Client: My target is a SnoaL-like domain-containing protein from Sorangium cellulosum: MHKRSVDMVRKLGEAWNKHDLDTVYGLLHEDYREHWNGKLAKQGRDATRAADQAIYDAVPDYRREVDQLFGEGESAASLWRFLGTGPAGAFEVPLACFYKVRDGLIVECWIHADSGDLARALGTSTHEKAP

My starting design is a 73-residue minibinder: SIFEEVFRRVSRIVREFYERLAKIKDPSKAKRRRLGLEFLDRLKDVAEENPEFRGIIGRIIDQFYRQYVRPYE

Predicted complex (target, then binder):
Amino acid sequence: MHKRSVDMVRKLGEAWNKHDLDTVYGLLHEDYREHWNGKLAKQGRDATRAADQAIYDAVPDYRREVDQLFGEGESAASLWRFLGTGPAGAFEVPLACFYKVRDGLIVECWIHADSGDLARALGTSTHEKAP
Amino acid sequence: SIFEEVFRRVSRIVREFYERLAKIKDPSKAKRRRLGLEFLDRLKDVAEENPEFRGIIGRIIDQFYRQYVRPYE
């Protein structure tokens, strides 16, 4: 049973659902890197914290549901659905994510999602990553 | 690890798609669709080679098809 990487990803999801950015960013390594659809989008743990807060301000019922989560050692993979009510109404946007843990913290994440669906859902370009 | 190898390969395939597409000035629907199908097949190969990741890569395949292939049919 792979525990630590999976447990960390669960904690991350719970923190996101509480809109608790202090906990979210506390689970990330200071060298955290985030890739969207094959392109590096965030470099450094705190790079887009204000944008994440803006999402919560715009979508107060924003939440993430996990459909699949499994891991091995310091790696995990998950299927998520982002949910809430945005400017175009209720939304449900699926994402596939891969995670790497180092020194007990999430150091790298690879996210694959429909950027157009996400932009419409959130009414913003903060998670819209045109290559 | 196998997780790292799979994610790096999936990410590289998607990144290479964008790089190839960017090199084509004013690509036709046919060129976009053909290029999209080529890279979709490469994603399918990763899923076939790594059965425990079929669910996750399958979701990525579906998203890629919807974004980069279906609009140009």
């Amino acid at each position: 049973m792979h525990k630590r990487s999976v447990d960390m990803v669960r904690k991350l999801g719970e923190a996101w659902n509480k809109h608790d950015l202090d906990t979210v960013y506390g689970l990330l390594h200071e060298d955290y890197r985030e890739h969207w659809n094959g392109k590096l989008a965030k470099q450094g743990r705190d790079a887009t914290r204000a944008a994440d807060q803006a999402i919560y301000d715009a979508v107060p019922d924003y939440r993430r549901e996990v459909d699949q989560l499994f891991g091995e050692g310091e790696s995990a993979a998950s299927l998520w659905r982002f949910l809430g009510t945005g400017p175009a109404g209720a939304f449900e946007v699926p994402l596939a994510c891969f995670y790497k843990v180092r020194d007990g913290l999430i150091v790298e994440c690879w996210i694959h999602a429909d950027s157009g669906d996400l932009a419409r859902a959130l009414g913003t370009s903060t998670h819209e990553k045109a290559p | 690890s196998i997780f790292e190898e799979v994610f790096r390969r999936v990410s590289r395939i998607v990144r290479e798609f964008y790089e190839r597409l960017a090199k084509i000035k004013d690509p036709s629907k046919a060129k976009r669709r053909r290029l999209g199908l080529e890279f979709l097949d490469r994603l399918k190969d990763v899923a076939e080679e790594n059965p425990e990741f079929r669910g996750i890569i399958g979701r990525i395949i579906d998203q890629f098809y919807r974004q980069y292939v279906r609009p140009y049919e």

How does it sit?

Consultant: Every structure and binding effect here is computed, not measured. On the binder's first helix, F3 lies against the target's F70, G71, E72, S75 and A76, and F7 meets its F98 and W110. The binder's loop residue F53 and third-helix residues I56 and I60 cover a largely hydrophobic strand surface. Further along, its R66 forms salt bridges with target D114 and D117.

Client: Would V14I/R15Q/R66E be a step backward?

Consultant: Yes, predicted binding worsens sharply. Originally, V14 rests against target N37 and G38, and R15 only grazes the target. The variant has no reliable pose. Turning R66 negative beside target D114 and D117 plausibly replaces attraction with repulsion, though no single change can be blamed.

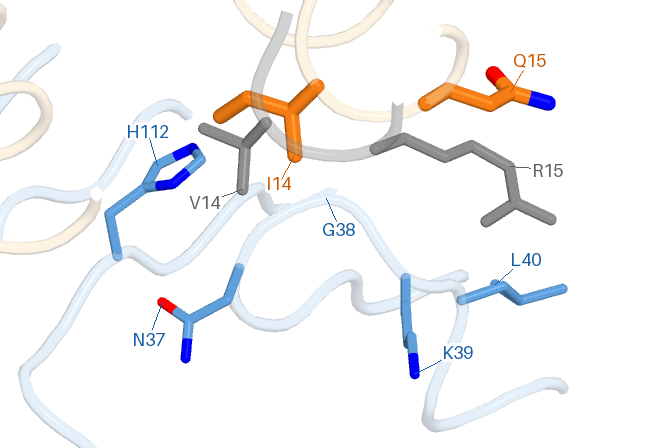
V14I/R15Q near target N37, G38 and K39, with old side chains gray, new ones orange and target residues blue. Throughout, dashed lines are the polar contacts of just the one model drawn; only those that persist from model to model count as bonds in the text.

Client: Is the F3L/F53V variant a stronger binder than the starting design?

Consultant: Yes, it is predicted to be stronger, and becomes the best design so far. L3 keeps most of phenylalanine's contacts and adds a backbone hydrogen bond to target E72, while the binder's S1 bonds to target S75. V53 retains target F70 but loses F98. Smaller side chains may let the helix's tip settle better.

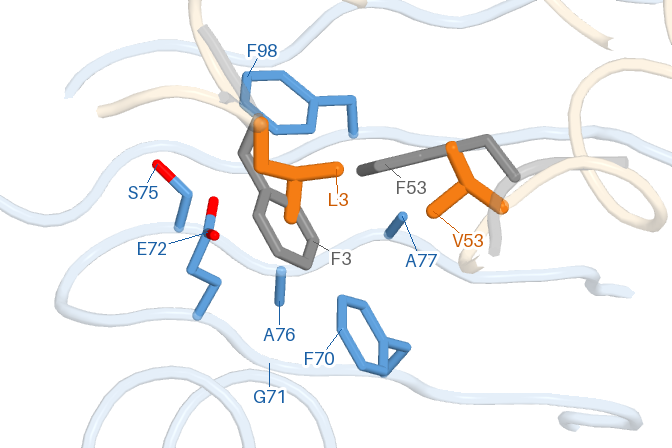
F3L/F53V beside target F70, E72, S75 and F98.

Client: Give me a call on reverting with L3F: keep, cut, or indifferent?

Consultant: Cut; modelled binding falls steeply. L3 fits against target F70, E72, S75 and A76, whereas this variant cannot be placed with confidence. That isolates leucine's value, at least alongside V53, and suggests the site prefers its shape to a rigid ring.

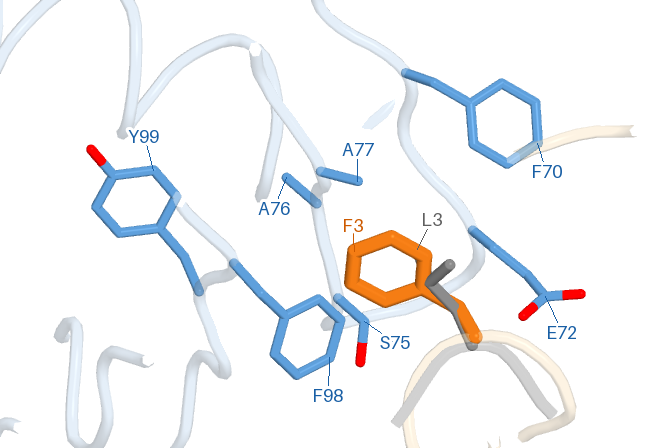
L3F, laid onto the earlier design's pose, near target F70, E72 and S75.

Client: If I56Q were made, would binding suffer?

Consultant: Yes, it is expected to suffer badly. I56 lies across target A77, S78 and L79, and with glutamine no dependable pose emerges. A polar amide probably pays for shedding water on this mostly nonpolar patch.

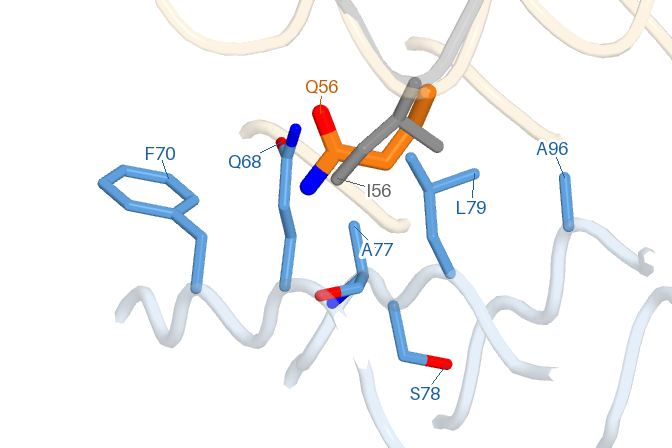
I56Q, superimposed on the earlier design's pose, by target A77, S78 and L79.

Client: Does L3F/Y18F/I56L bind less well than the best design so far?

Consultant: Yes, far less well in the prediction, with no trustworthy pose. Y18, which touches target N37, A130 and P131, loses its hydroxyl, and the branching shifts at binder position 56. L3F is already damaging alone and could explain the result, so the other changes cannot be judged.

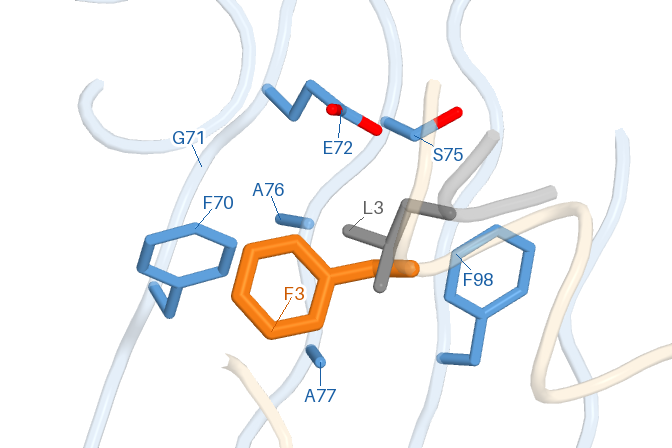
L3F, with the variant laid onto the earlier design's pose, near target F70, G71 and E72.

Client: Would I60Q set this binder back?

Consultant: Yes, computed binding worsens greatly. I60 sits against target A96 and H112, and the variant has no convincing placement. As at binder position 56, the likely trouble is a polar group where the target favors hydrocarbon.

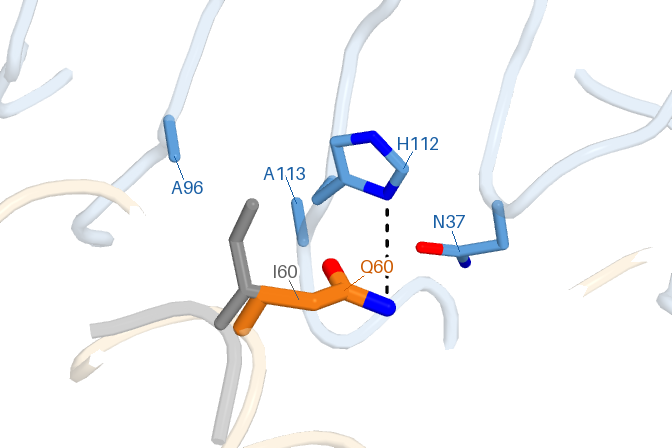
I60Q beside target A96, H112 and A113.

Client: Is F7Y/V53F/Q67E stronger than the best design so far?

Consultant: Yes, stronger by prediction, so all three changes carry forward. Y7 keeps the ring contacts with target F98 and W110 and adds a hydrogen bond to H112. E67 bonds to target S115, including its backbone, despite sitting near the like-charged D114. The restored F53 makes no steady contact. The new hydrogen bonds may explain the gain, but the credit cannot be divided.

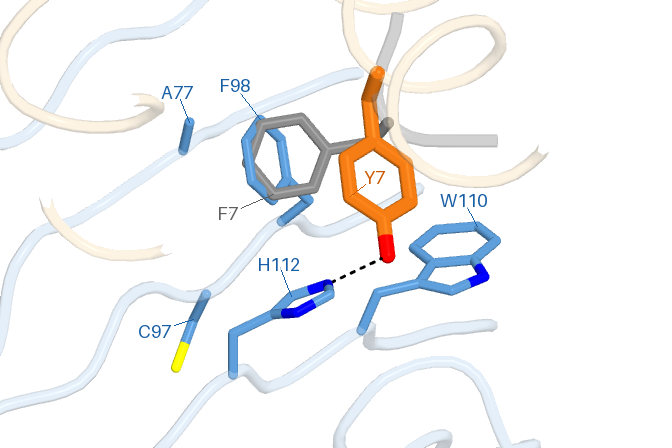
F7Y next to target F98, W110 and H112.

Client: What about E67R: keep, cut, or indifferent?

Consultant: Cut; predicted binding worsens. Arginine might seem a natural partner for target D114, yet it only brushes that region and gives up glutamate's bonds to target S115. The binder's Y7 and Y18 lose hydrogen bonds too. Accepting hydrogen bonds here appears to matter more than complementing the nearby charge.

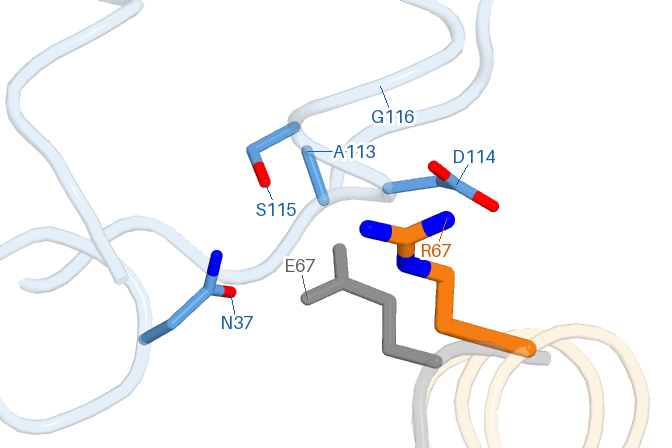
E67R near target D114, S115 and G116.

Client: With L3Y/Y7F, would binding suffer?

Consultant: Yes, severely in the model, leaving no credible pose. L3 is tucked against target E72, S75, A76, A77 and F98, where tyrosine may be too bulky, echoing L3F. Y7F also removes the hydroxyl available to target H112. Either change could contribute.

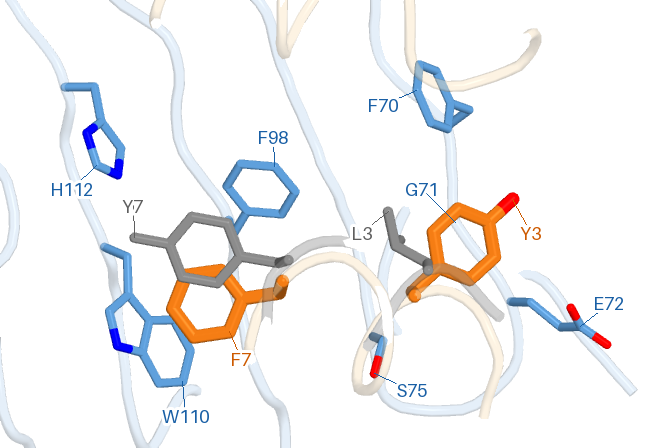
L3Y/Y7F among target E72, S75, F98, W110 and H112.

Client: Does Y18Q bind less well than the best design so far?

Consultant: Yes, it is predicted to bind less well. Glutamine preserves the hydrogen bond to the backbone of target N37, but loses tyrosine's packing against G38 and K39. The ring's broad surface on that loop seems to count.

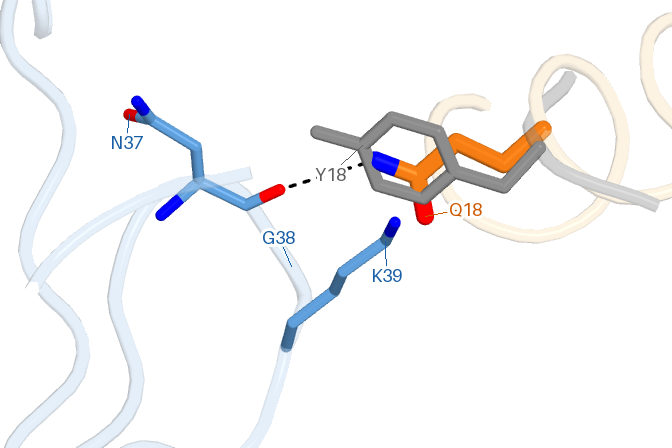
Y18Q alongside target N37, G38 and K39.

Client: Would I56A be a step backward?

Consultant: Yes, a large one for predicted binding. I56 now spans target F70, A77, S78, L79 and F98, and the alanine variant finds no reliable position. Together with I56Q, this suggests the site needs bulk as well as nonpolar character.

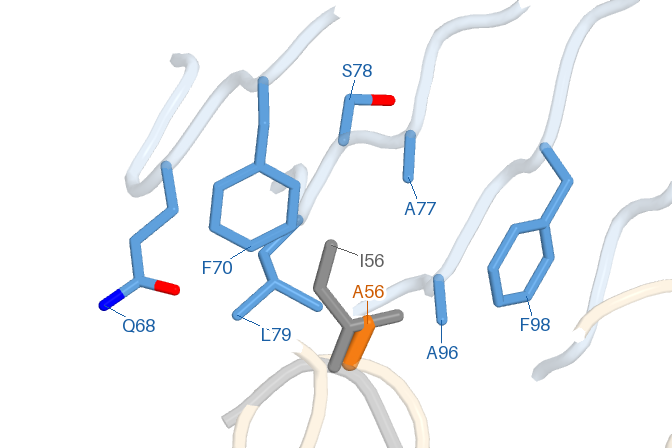
I56A facing target F70, A77, L79 and F98.

Client: Does F17Y make a stronger binder than the best design so far?

Consultant: Yes, modelled binding is stronger, and the change is kept. Neither phenylalanine nor tyrosine makes steady contact with the target here, so the contacts do not explain the gain.

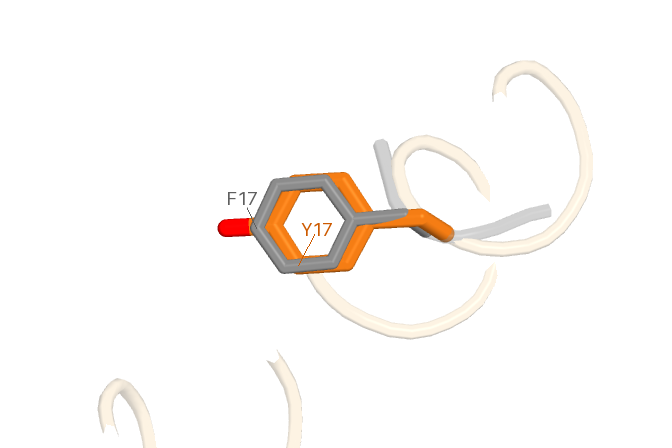
F17Y, with no target residue close enough to be drawn.

Client: Your call on Y7H: keep, cut, or indifferent?

Consultant: Keep; computed binding improves. H7 stays against target F98 and W110 but drops the bond to H112, which is evidently dispensable. Meanwhile L3 trades target F98 for F70 and G71, and I60 gains target A96. The smaller ring may let its neighbors seat better.

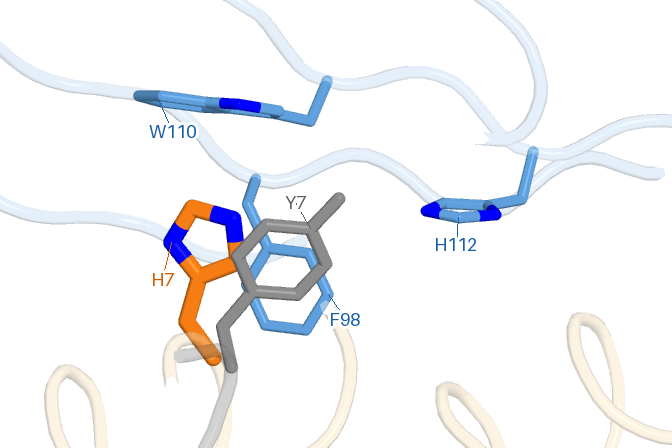
Y7H beside target F98, W110 and H112.

Client: If I2T/L3I/F53M were made, would binding suffer?

Consultant: No, it is expected to hold about steady, and the changes are not adopted. T2 and I3 keep the backbone bonds to target E72, and I3 retains most of leucine's packing. M53 gives up target F70 and only skims A77 and F98. Isoleucine seems acceptable at binder position 3, although opposing effects could be cancelling.

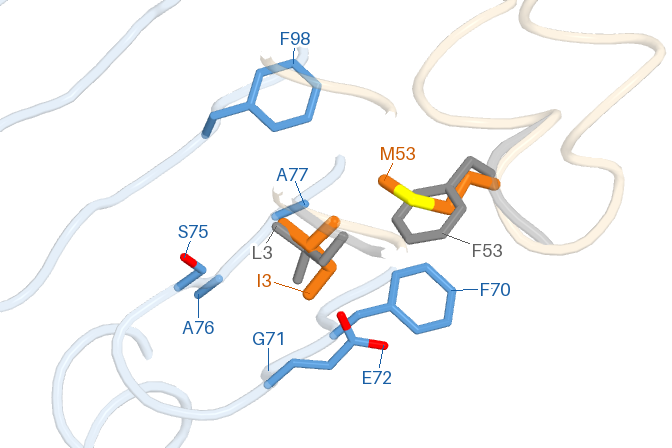
L3I/F53M near target F70, E72, A77 and F98.

Client: Does F53K bind less well than the best design so far?

Consultant: Yes, less well by prediction. Like phenylalanine, lysine touches target F70, and it adds a salt bridge to E72, while the binder's R59 gains one to target D67. The cost of placing a charge beside a hydrophobic surface may outweigh those pairings.

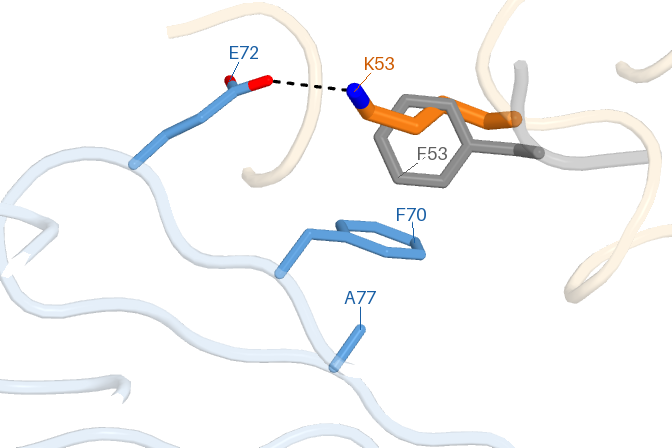
F53K by target F70, E72 and A77.

Client: Would Q63E move this binder backward?

Consultant: Yes, predicted binding drops greatly. Both side chains lie against target N37 and A113, but the binder's E67 loses its bond to the backbone of target S115. With shape almost unchanged, charge is the likely cause: another acid near binder E67 and target D114 may be too much.

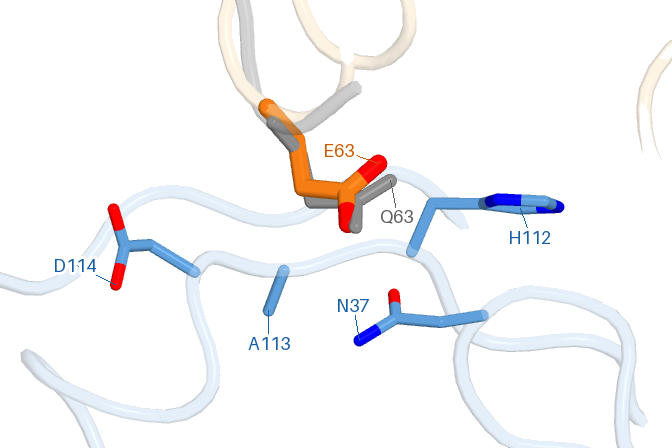
Q63E near target N37, A113 and D114.

Client: Is V14S stronger than the best design so far?

Consultant: No, it is modelled as weaker. Either residue only grazes target N37 and G38, so the contacts offer little explanation. Serine may weaken the binder's own packing.

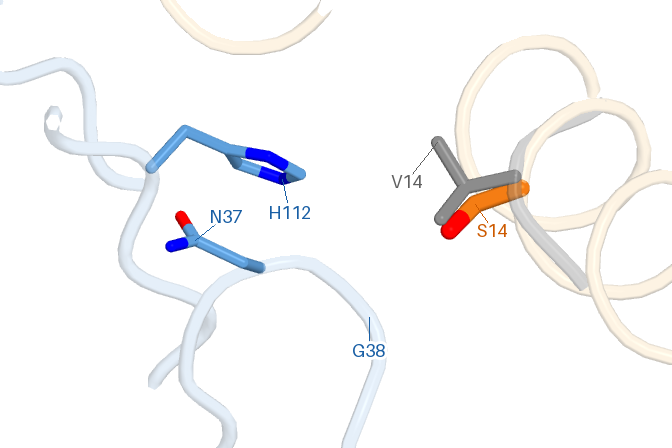
V14S close to target N37, G38 and H112.

Client: Which design comes out best overall?

Consultant: The one carrying F3L/F7H/F17Y/Q67E, with a confidently modelled interface and far better predicted binding than the start: SILEEVHRRVSRIVREYYERLAKIKDPSKAKRRRLGLEFLDRLKDVAEENPEFRGIIGRIIDQFYREYVRPYE

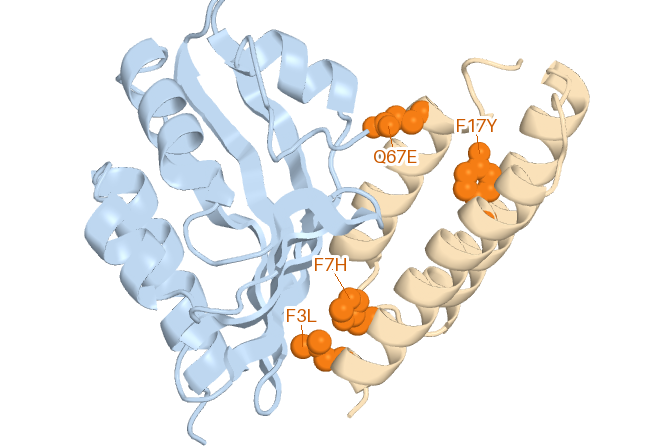
The final complex, with the target pale blue, the binder pale orange and side chains that differ from the start as orange spheres.

Client: So what does this target want from a binder?

Consultant: The predictions favor branched hydrophobic side chains on its strands: leucine, or perhaps isoleucine, at binder position 3, and isoleucine at 56 and 60. Against target F98 and W110 they favor a compact ring at position 7, histidine over tyrosine. Elsewhere on the binder, they prefer Y18 against the target's N37 loop, an uncharged hydrophobic residue at 53, and V14 and Y17 for less clear reasons.

At the polar end, they favor neutral Q63 and a hydrogen-bond acceptor at 67 for target S115. R66 is probably worth keeping opposite target D114 and D117, though it is never changed alone. They disfavor aromatic rings at binder position 3, shrinking 56, polar side chains at 56 or 60, lysine at 53, glutamate at 63 and arginine at 67.